# Varying a minibinder against a glyoxalase-like protein

The target is a glyoxalase-like domain-containing protein: MVLDAHDAHDLAGFYLRLLGYQVRAEEPDWLLIGPPPGTEGLALAFETEPEYTRPVWPTRKPGEQQMMLHLDIEVDDLEGETRRAVAEGATLAEHQPQDDVRVLFDPAGHPFCLWTETPRETSQETSRQTGQ

The starting design is a minibinder of 84 residues: QPHYEVEASFKVPGGILIAMQAKGGNIEILPFPVPPNQDPDDDSEELREELDAIIDRYAPSFSPKDRRKAKLAYKHDRKIFYGQ

Computed backbone of the complex, before any changes:
Amino acid sequence: MVLDAHDAHDLAGFYLRLLGYQVRAEEPDWLLIGPPPGTEGLALAFETEPEYTRPVWPTRKPGEQQMMLHLDIEVDDLEGETRRAVAEGATLAEHQPQDDVRVLFDPAGHPFCLWTETPRETSQETSRQTGQ
Amino acid sequence: QPHYEVEASFKVPGGILIAMQAKGGNIEILPFPVPPNQDPDDDSEELREELDAIIDRYAPSFSPKDRRKAKLAYKHDRKIFYGQ
């Protein structure tokens, strides 16, 4: 899976911090990161695209480019990992269709989801405060 | 050291492809259909059986945990790609 950004290294840095992944290969305009040795997970590649433009989700107007691809990241603590992702540079999306999923945008504007298999009794993020 | 399960999901003509890695296994591609008139909140036993058949065909080595995760990922992805 390849993610485009204005700077592949800056975006890869966000996912290295978020996932605890390690650099597997590195070039001036390209990176491959993957899980630590002895663990499993989908490897991620990042490519510098000088003409990169941010995707839109959800689409609100005809002609907007629909998101056709996103990462899903299963976590044990949905609320805590959401706070940590925002602290690392993500933004919480305004539209949240499900209580056991959080839709975020990475620093380059790619939508991705944090989700949990068995949420505990929780307050909805959108019912507390906006912008968090 | 915490572990994060990372998957990728793709909207394609006729449905959703989900790329998942089973524990100790390979990355598997699950081609789940989403018919044009399907209720995005459908959680019927017929749907669950259809999803199980897809998993049996394309990822027969999935554990019960991997299978449950794949079905839940499909349910979430319907709302992301086809929902409001």

The binder's first strand pairs with the target's backbone from M68 to E74. Its second helix lies across target H70, V101, C113 and W115, reaching the loops that carry W57 and Q98. The site mixes hydrophobic patches with acidic residues, including target E40, D72, E74 and E117.

All structures and binding outcomes here are computed predictions, and none comes from an experiment. Each mutant is compared with the reference, the best design so far, beginning with the starting design. Substitutions always refer to the binder.

## The second helix and the tail

What does I27V/Q84H do? Binder I27, in the third strand, rests on target L42, while the terminal Q84 grazes target P58 and H95. Predicted affinity is about the same, and the reference stays. V27 still reaches target L42, and H84 remains at the fringe of the interface.

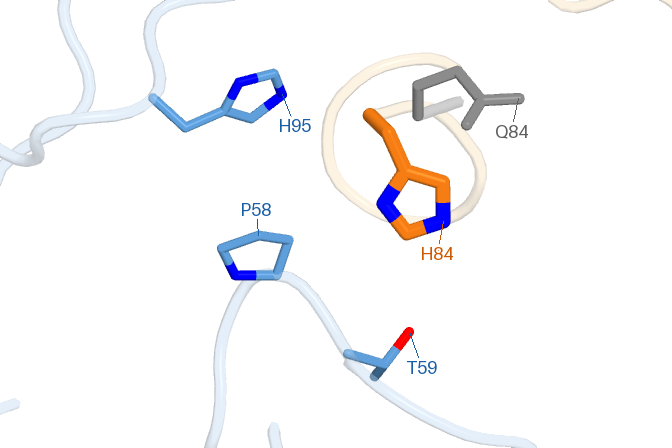
Q84H near target P58, T59 and H95, with the old side chain gray, the new one orange and target residues blue. Each close-up shows one of several predicted models, with close polar atoms joined by dashes; only those that persist from model to model count as bonds in the text.

How does Q1H/H76R compare? Binder Q1 has no lasting target contact. On the helix, H76 lies against target Q98, V101 and W115 and hydrogen-bonds to D100. The mutant is predicted to bind about as well and is not kept. R76 forms a salt bridge with target D72, but the D100 bond goes and binder K69 leaves target W115, so gains may offset losses.

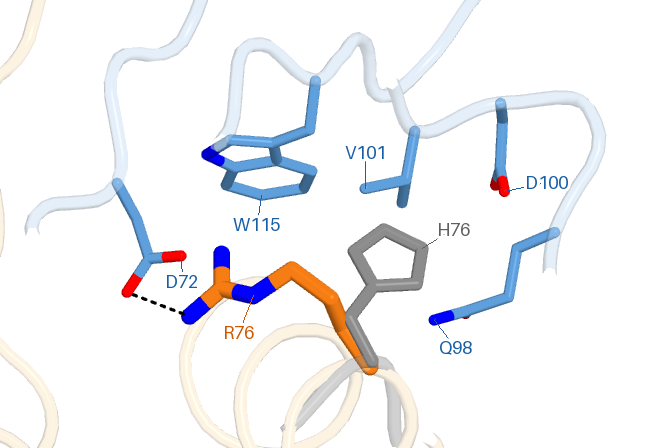
H76R among target D72, Q98, D100, V101 and W115.

What happens with I27V/I80A? Binder I27 touches target L42, and I80, late in the helix, nestles among target W57, H70 and C113. Predicted affinity is far lower, and the mutant cannot be placed reliably on the target. Since I27V is tolerated alongside Q84H, the likelier cause is I80A, which removes most of a well-packed hydrophobic side chain.

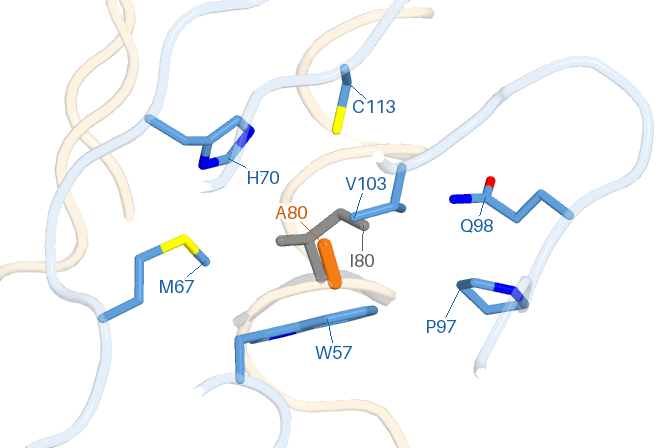
I80A laid onto the reference pose, near target W57, H70 and C113.

## The paired strand

What about S9Y/K11M? Both positions pair with the target's backbone. S9 also hydrogen-bonds to target D72, while K11 bonds to target Q66 and leans on M68. This mutant is predicted to bind worse, with no dependable model of the complex. Tyrosine may crowd the space that serine fits, though the two substitutions cannot be separated.

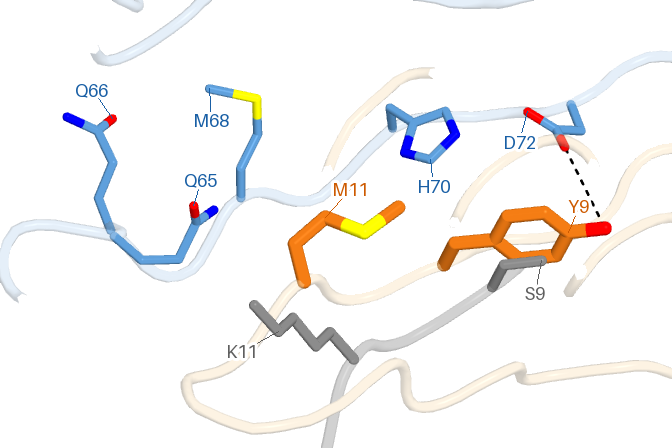
S9Y and K11M beside target Q66, M68, H70 and D72.

Does E7S/A73L change the picture? Binder E7 pairs with the backbone of target D72, bringing the acids close together, and helix residue A73 makes no consistent contact. Predicted affinity is far higher, and this mutant becomes the reference. S7 keeps the pairing without the charge, L73 settles on target D72 and W115, and binder F10 reaches target M1. Reduced repulsion and added packing could both contribute.

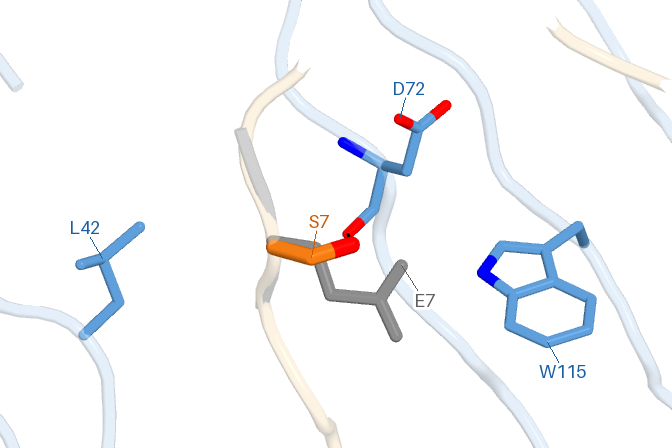
E7S with target L42, D72 and W115.

## The helix face and its neighbours

How does K69R/F81W fare? Binder K69 forms a salt bridge with target E74 and touches W115 and E117, while F81 covers target M67 through H70. Predicted affinity is essentially unchanged, so the reference stands. R69 preserves the salt bridge and W81 covers the same stretch, as befits substitutions that conserve charge and aromatic character.

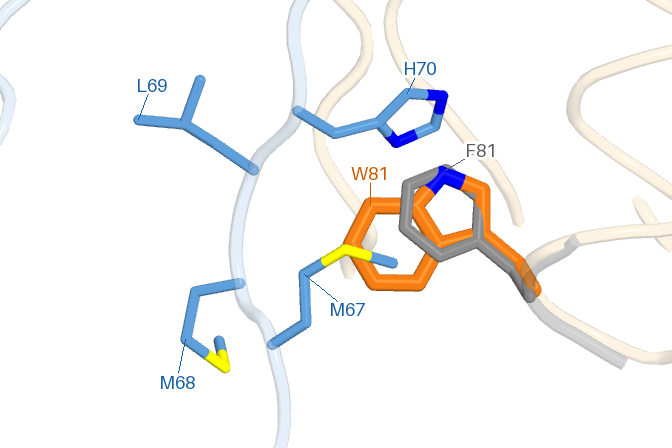
F81W against target M67, M68, L69 and H70.

What follows from I27W/F81K? Binder I27 sits on target L42, and F81 on target M67 through H70. The pair is expected to reduce affinity. W27 touches target G41 and L42, but binder Q21 loses its bond to G41. K81 hydrogen-bonds to target H70 without the ring's packing. Losing that hydrophobic cover is a plausible cost, although the bulky tryptophan may share responsibility.

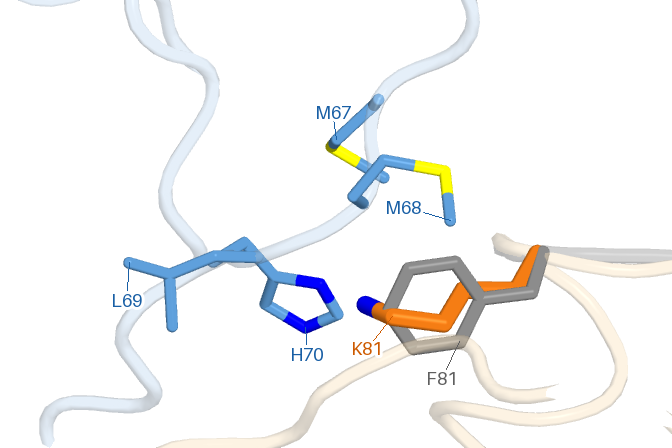
F81K beside target M67, M68, L69 and H70.

And K11P/F81Y? Binder K11 pairs with and rests on target M68, which F81 also touches along with M67, L69 and H70. Predicted binding is comparable, and neither substitution is carried forward here. P11 still touches target M68, but proline has no backbone NH and the pairing disappears. Y81 adds hydrogen bonding to target H70, which may compensate.

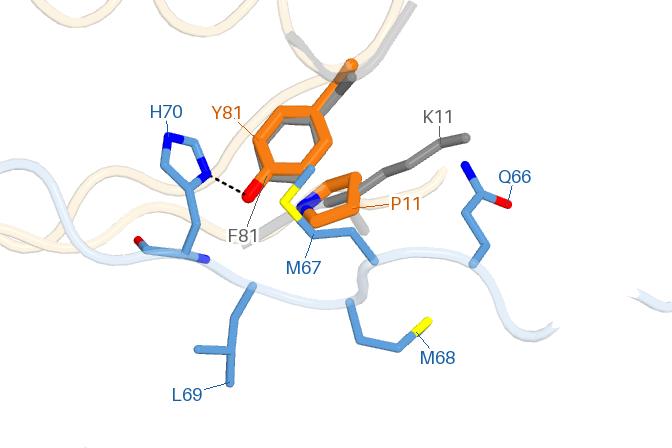
F81Y and K11P along the target from Q66 to H70.

What is the effect of K69H/H76L? Binder K69 bridges to target E74, and H76 contacts target Q98, D100, V101 and W115. Predicted affinity stays level, leaving the reference in place. H69 gives up the salt bridge but hydrogen-bonds to target E117, while L76 lies against target V101 and C113. Both positions seem able to trade one set of contacts for another.

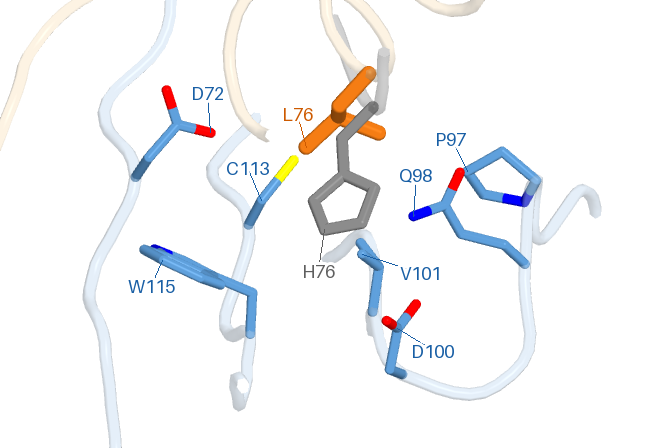
H76L among target Q98, V101, C113 and W115.

## Around target E74 and H70

Where does E5I/K69Y land? Binder E5 pairs with the backbone of target E74, close to its like charge, while K69 forms a salt bridge with that same acid. The mutant is predicted to bind far worse. Both new side chains press on target E74, and Y69 hydrogen-bonds to target W115. K69H/H76L loses the salt bridge without a predicted penalty, so the cost here may come from covering an acid that has no charged partner.

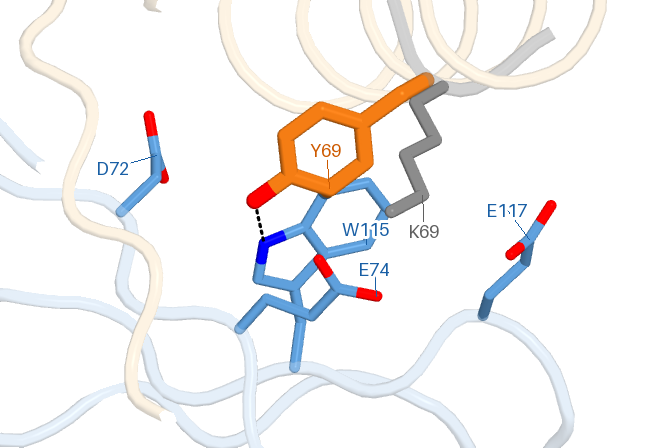
K69Y with target D72, E74, W115 and E117.

What does D77L/Q84L bring? Helix residue D77 hydrogen-bonds to target H70 near the acidic D72, and in this reference Q84 bonds to target H95. Predicted affinity is lower. L77 only brushes target H70 and D72, and L84 shifts to target P58. The lost hydrogen bonds may outweigh any relief from charge repulsion.

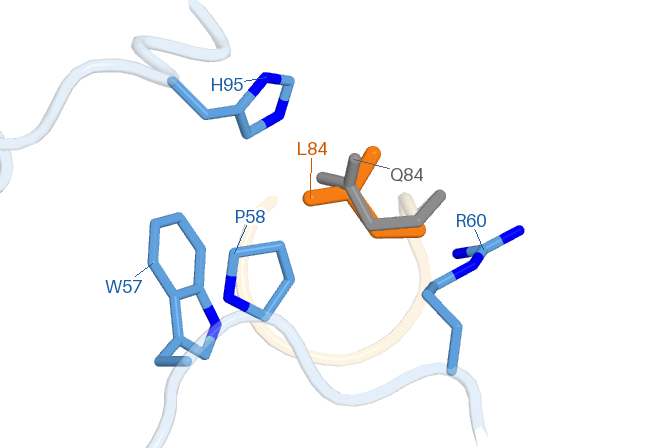
Q84L near target W57, P58, R60 and H95.

How about E5H/F81Y? Binder E5 sits beside target E74, and F81 spans target M67 through H70. The combination is expected to enhance affinity, and it becomes the reference. H5 retains the backbone pairing, sheds the negative charge and reaches target E40, while Y81 hydrogen-bonds to target H70. F81Y makes no clear difference alongside K11P, which points toward E5H without isolating it.

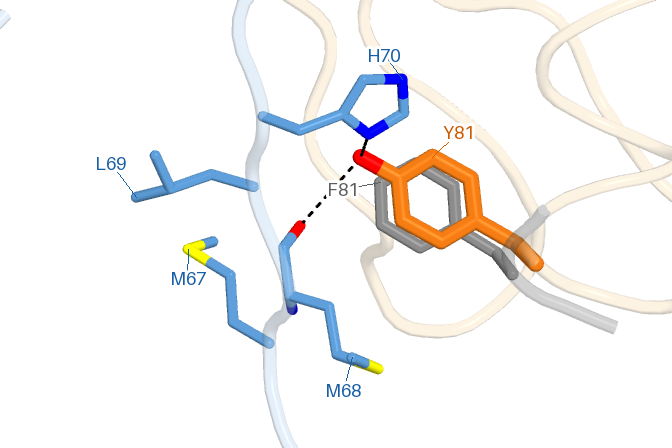
F81Y against target M67, M68, L69 and H70.

What comes of H5Y/K11L? Binder H5 rests on target E40 and K11 on target M68, at opposite ends of the paired strand. Predicted affinity is higher, and both substitutions join the reference. Y5 spreads across target E40 and G41, and L11 touches target Q66 as well as M68. With backbone pairing intact, broader packing at either end could explain the gain.

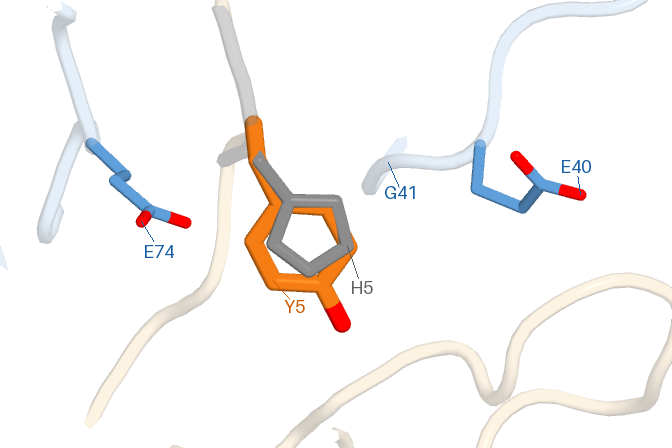
H5Y with target E40, G41 and E74.

How does Y5E/S9K behave? Binder Y5 lies on target E40 and G41, and S9 pairs with the backbone of target H70. Predicted affinity is far lower, even though K9 forms a salt bridge with target D72. E5 abandons the loop and puts an acid back beside target E74, while binder L11 loses its packing. Renewed repulsion, a long side chain disturbing the strand, or both may be responsible.

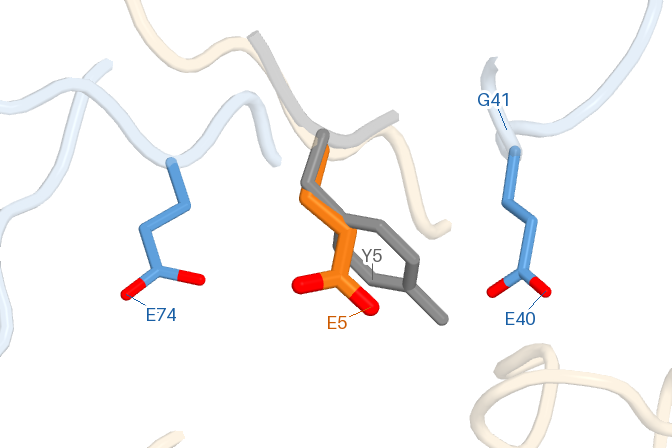
Y5E beside target E40, G41 and E74.

What happens with D77W/K79N? Binder D77 hydrogen-bonds to target H70, and K79 lies along target P97 and Q98. These substitutions are expected to reduce affinity greatly. W77 touches target H70 but hydrogen-bonds to D72 instead. N79 scarcely reaches target Q98, and binder H76 loses its backbone bond there. The helix seems to lose polar anchoring that the large ring cannot replace.

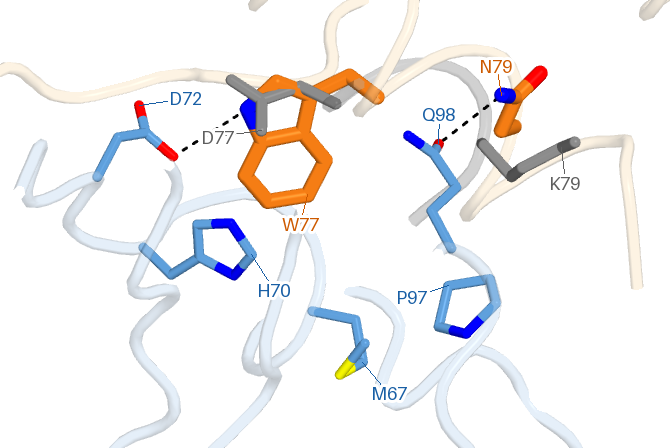
D77W and K79N near target H70, D72, P97 and Q98.

## The rim and the middle of the strand

Does K23I/R68K make a difference? Binder K23, in a loop, skims target E40, while R68 on the helix forms a salt bridge with target E117. Predicted affinity hardly moves, and the reference is retained. I23 stays peripheral and K68 keeps the bridge, suggesting that either positive side chain serves.

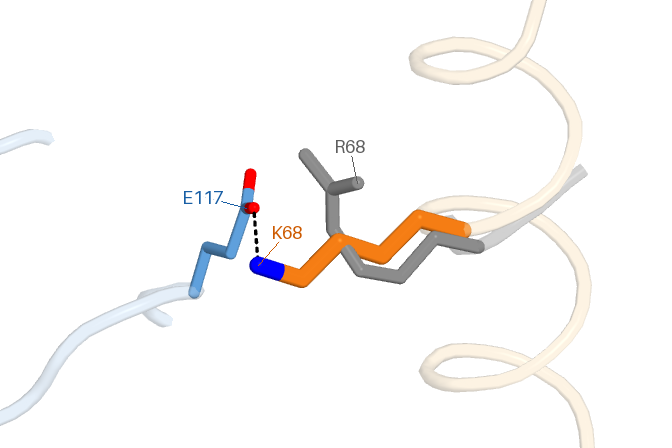
R68K next to target E117.

What about S7N/S9R? These binder serines pair with the backbones of target D72 and H70, respectively. The mutant is predicted to bind far worse, and its placement is too uncertain to read contacts from. Crowding is a reasonable guess, as every mutant that enlarges position 9 fares worse, though always with a second substitution present.

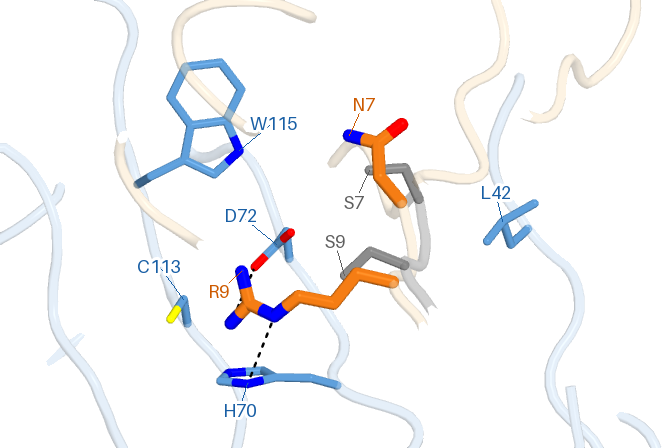
S9R and S7N with target L42, H70, D72 and W115.

How does A8L/D77S compare? Strand residue A8 touches target M1, and D77 hydrogen-bonds to target H70. Predicted affinity is lower. L8 adds contact with target L71, but S77 makes only glancing contact with target H70 and D72. Every replacement of binder D77 loses its H70 bond, making that a likely factor, although leucine could also be too large at position 8.

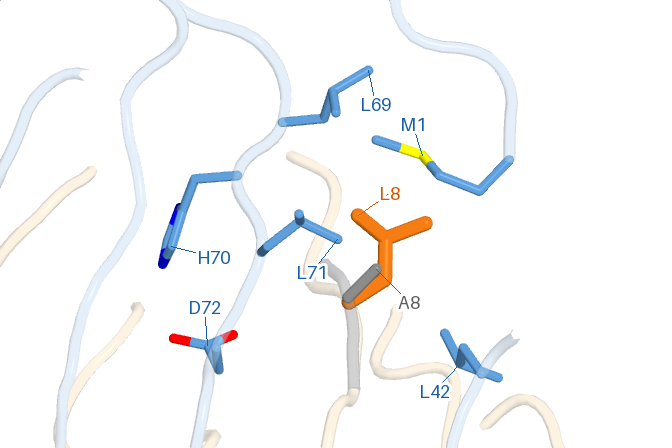
A8L among target M1, L42, L69 and L71.

What does Y4R/S7K do? Binder Y4, just before the strand, lies among target L19, I73 and V75 and hydrogen-bonds to E81 and R84. Binder S7 pairs with target D72. The mutant is predicted to bind worse. R4 and K7 form salt bridges with target E81 and E74, respectively, but R4 loses target I73 and V75 and approaches the positive R84. The new charge pairs apparently do not repay the loss of tyrosine's fit, and K7 may carry its own cost.

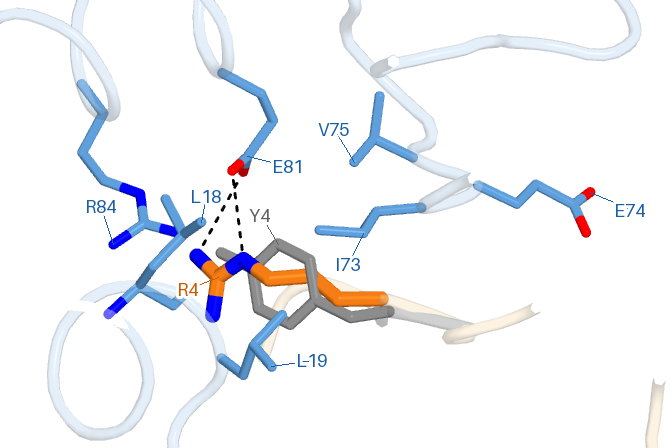
Y4R with target L19, I73, V75, E81 and R84.

## The whole interface

The best design of the series carries E5Y/E7S/K11L/A73L/F81Y and is predicted to bind far better than the start, with a confidently modelled interface.

Its sequence is: QPHYYVSASFLVPGGILIAMQAKGGNIEILPFPVPPNQDPDDDSEELREELDAIIDRYAPSFSPKDRRKAKLLYKHDRKIYYGQ

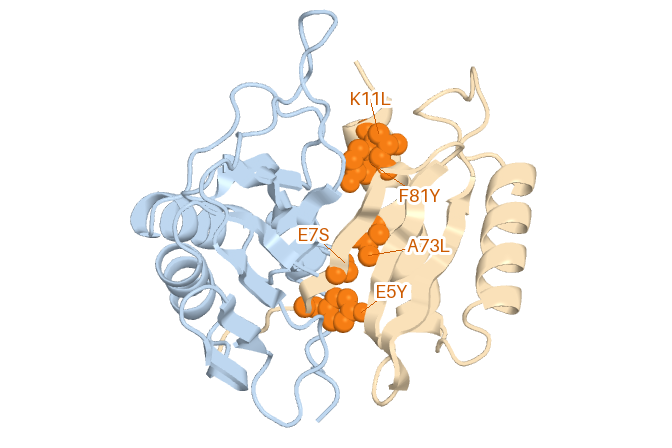
The final complex, with the target pale blue, the binder pale orange and side chains that differ from the start as orange spheres.

The predictions favor a binder strand that pairs with target M68, H70, D72 and E74. Its middle suits small, uncharged side chains, with serine at positions 7 and 9. Its ends take larger ones: Y5 over target E40 and G41, and L11 against target Q66 and M68. Just ahead of the strand, binder Y4 combines hydrophobic packing with hydrogen bonds.

On the helix, they favor hydrophobic L73 against target W115, I80 among target W57, H70 and C113, and an aromatic ring at position 81. Binder D77 appears worth keeping for its bond to target H70, despite the acid nearby. Binder positions 68, 69 and 76 tolerate some exchange.

The predictions argue against acids at binder positions 5 and 7, bulk at 9, a shortened side chain at 80, and covering target E74 with large uncharged groups. Because the substitutions come in pairs, these preferences are inferences. Although the site is acidic, no mutant that adds a salt bridge has higher predicted affinity. The gains come with removing like charges and extending packing while the backbone pairing stays intact.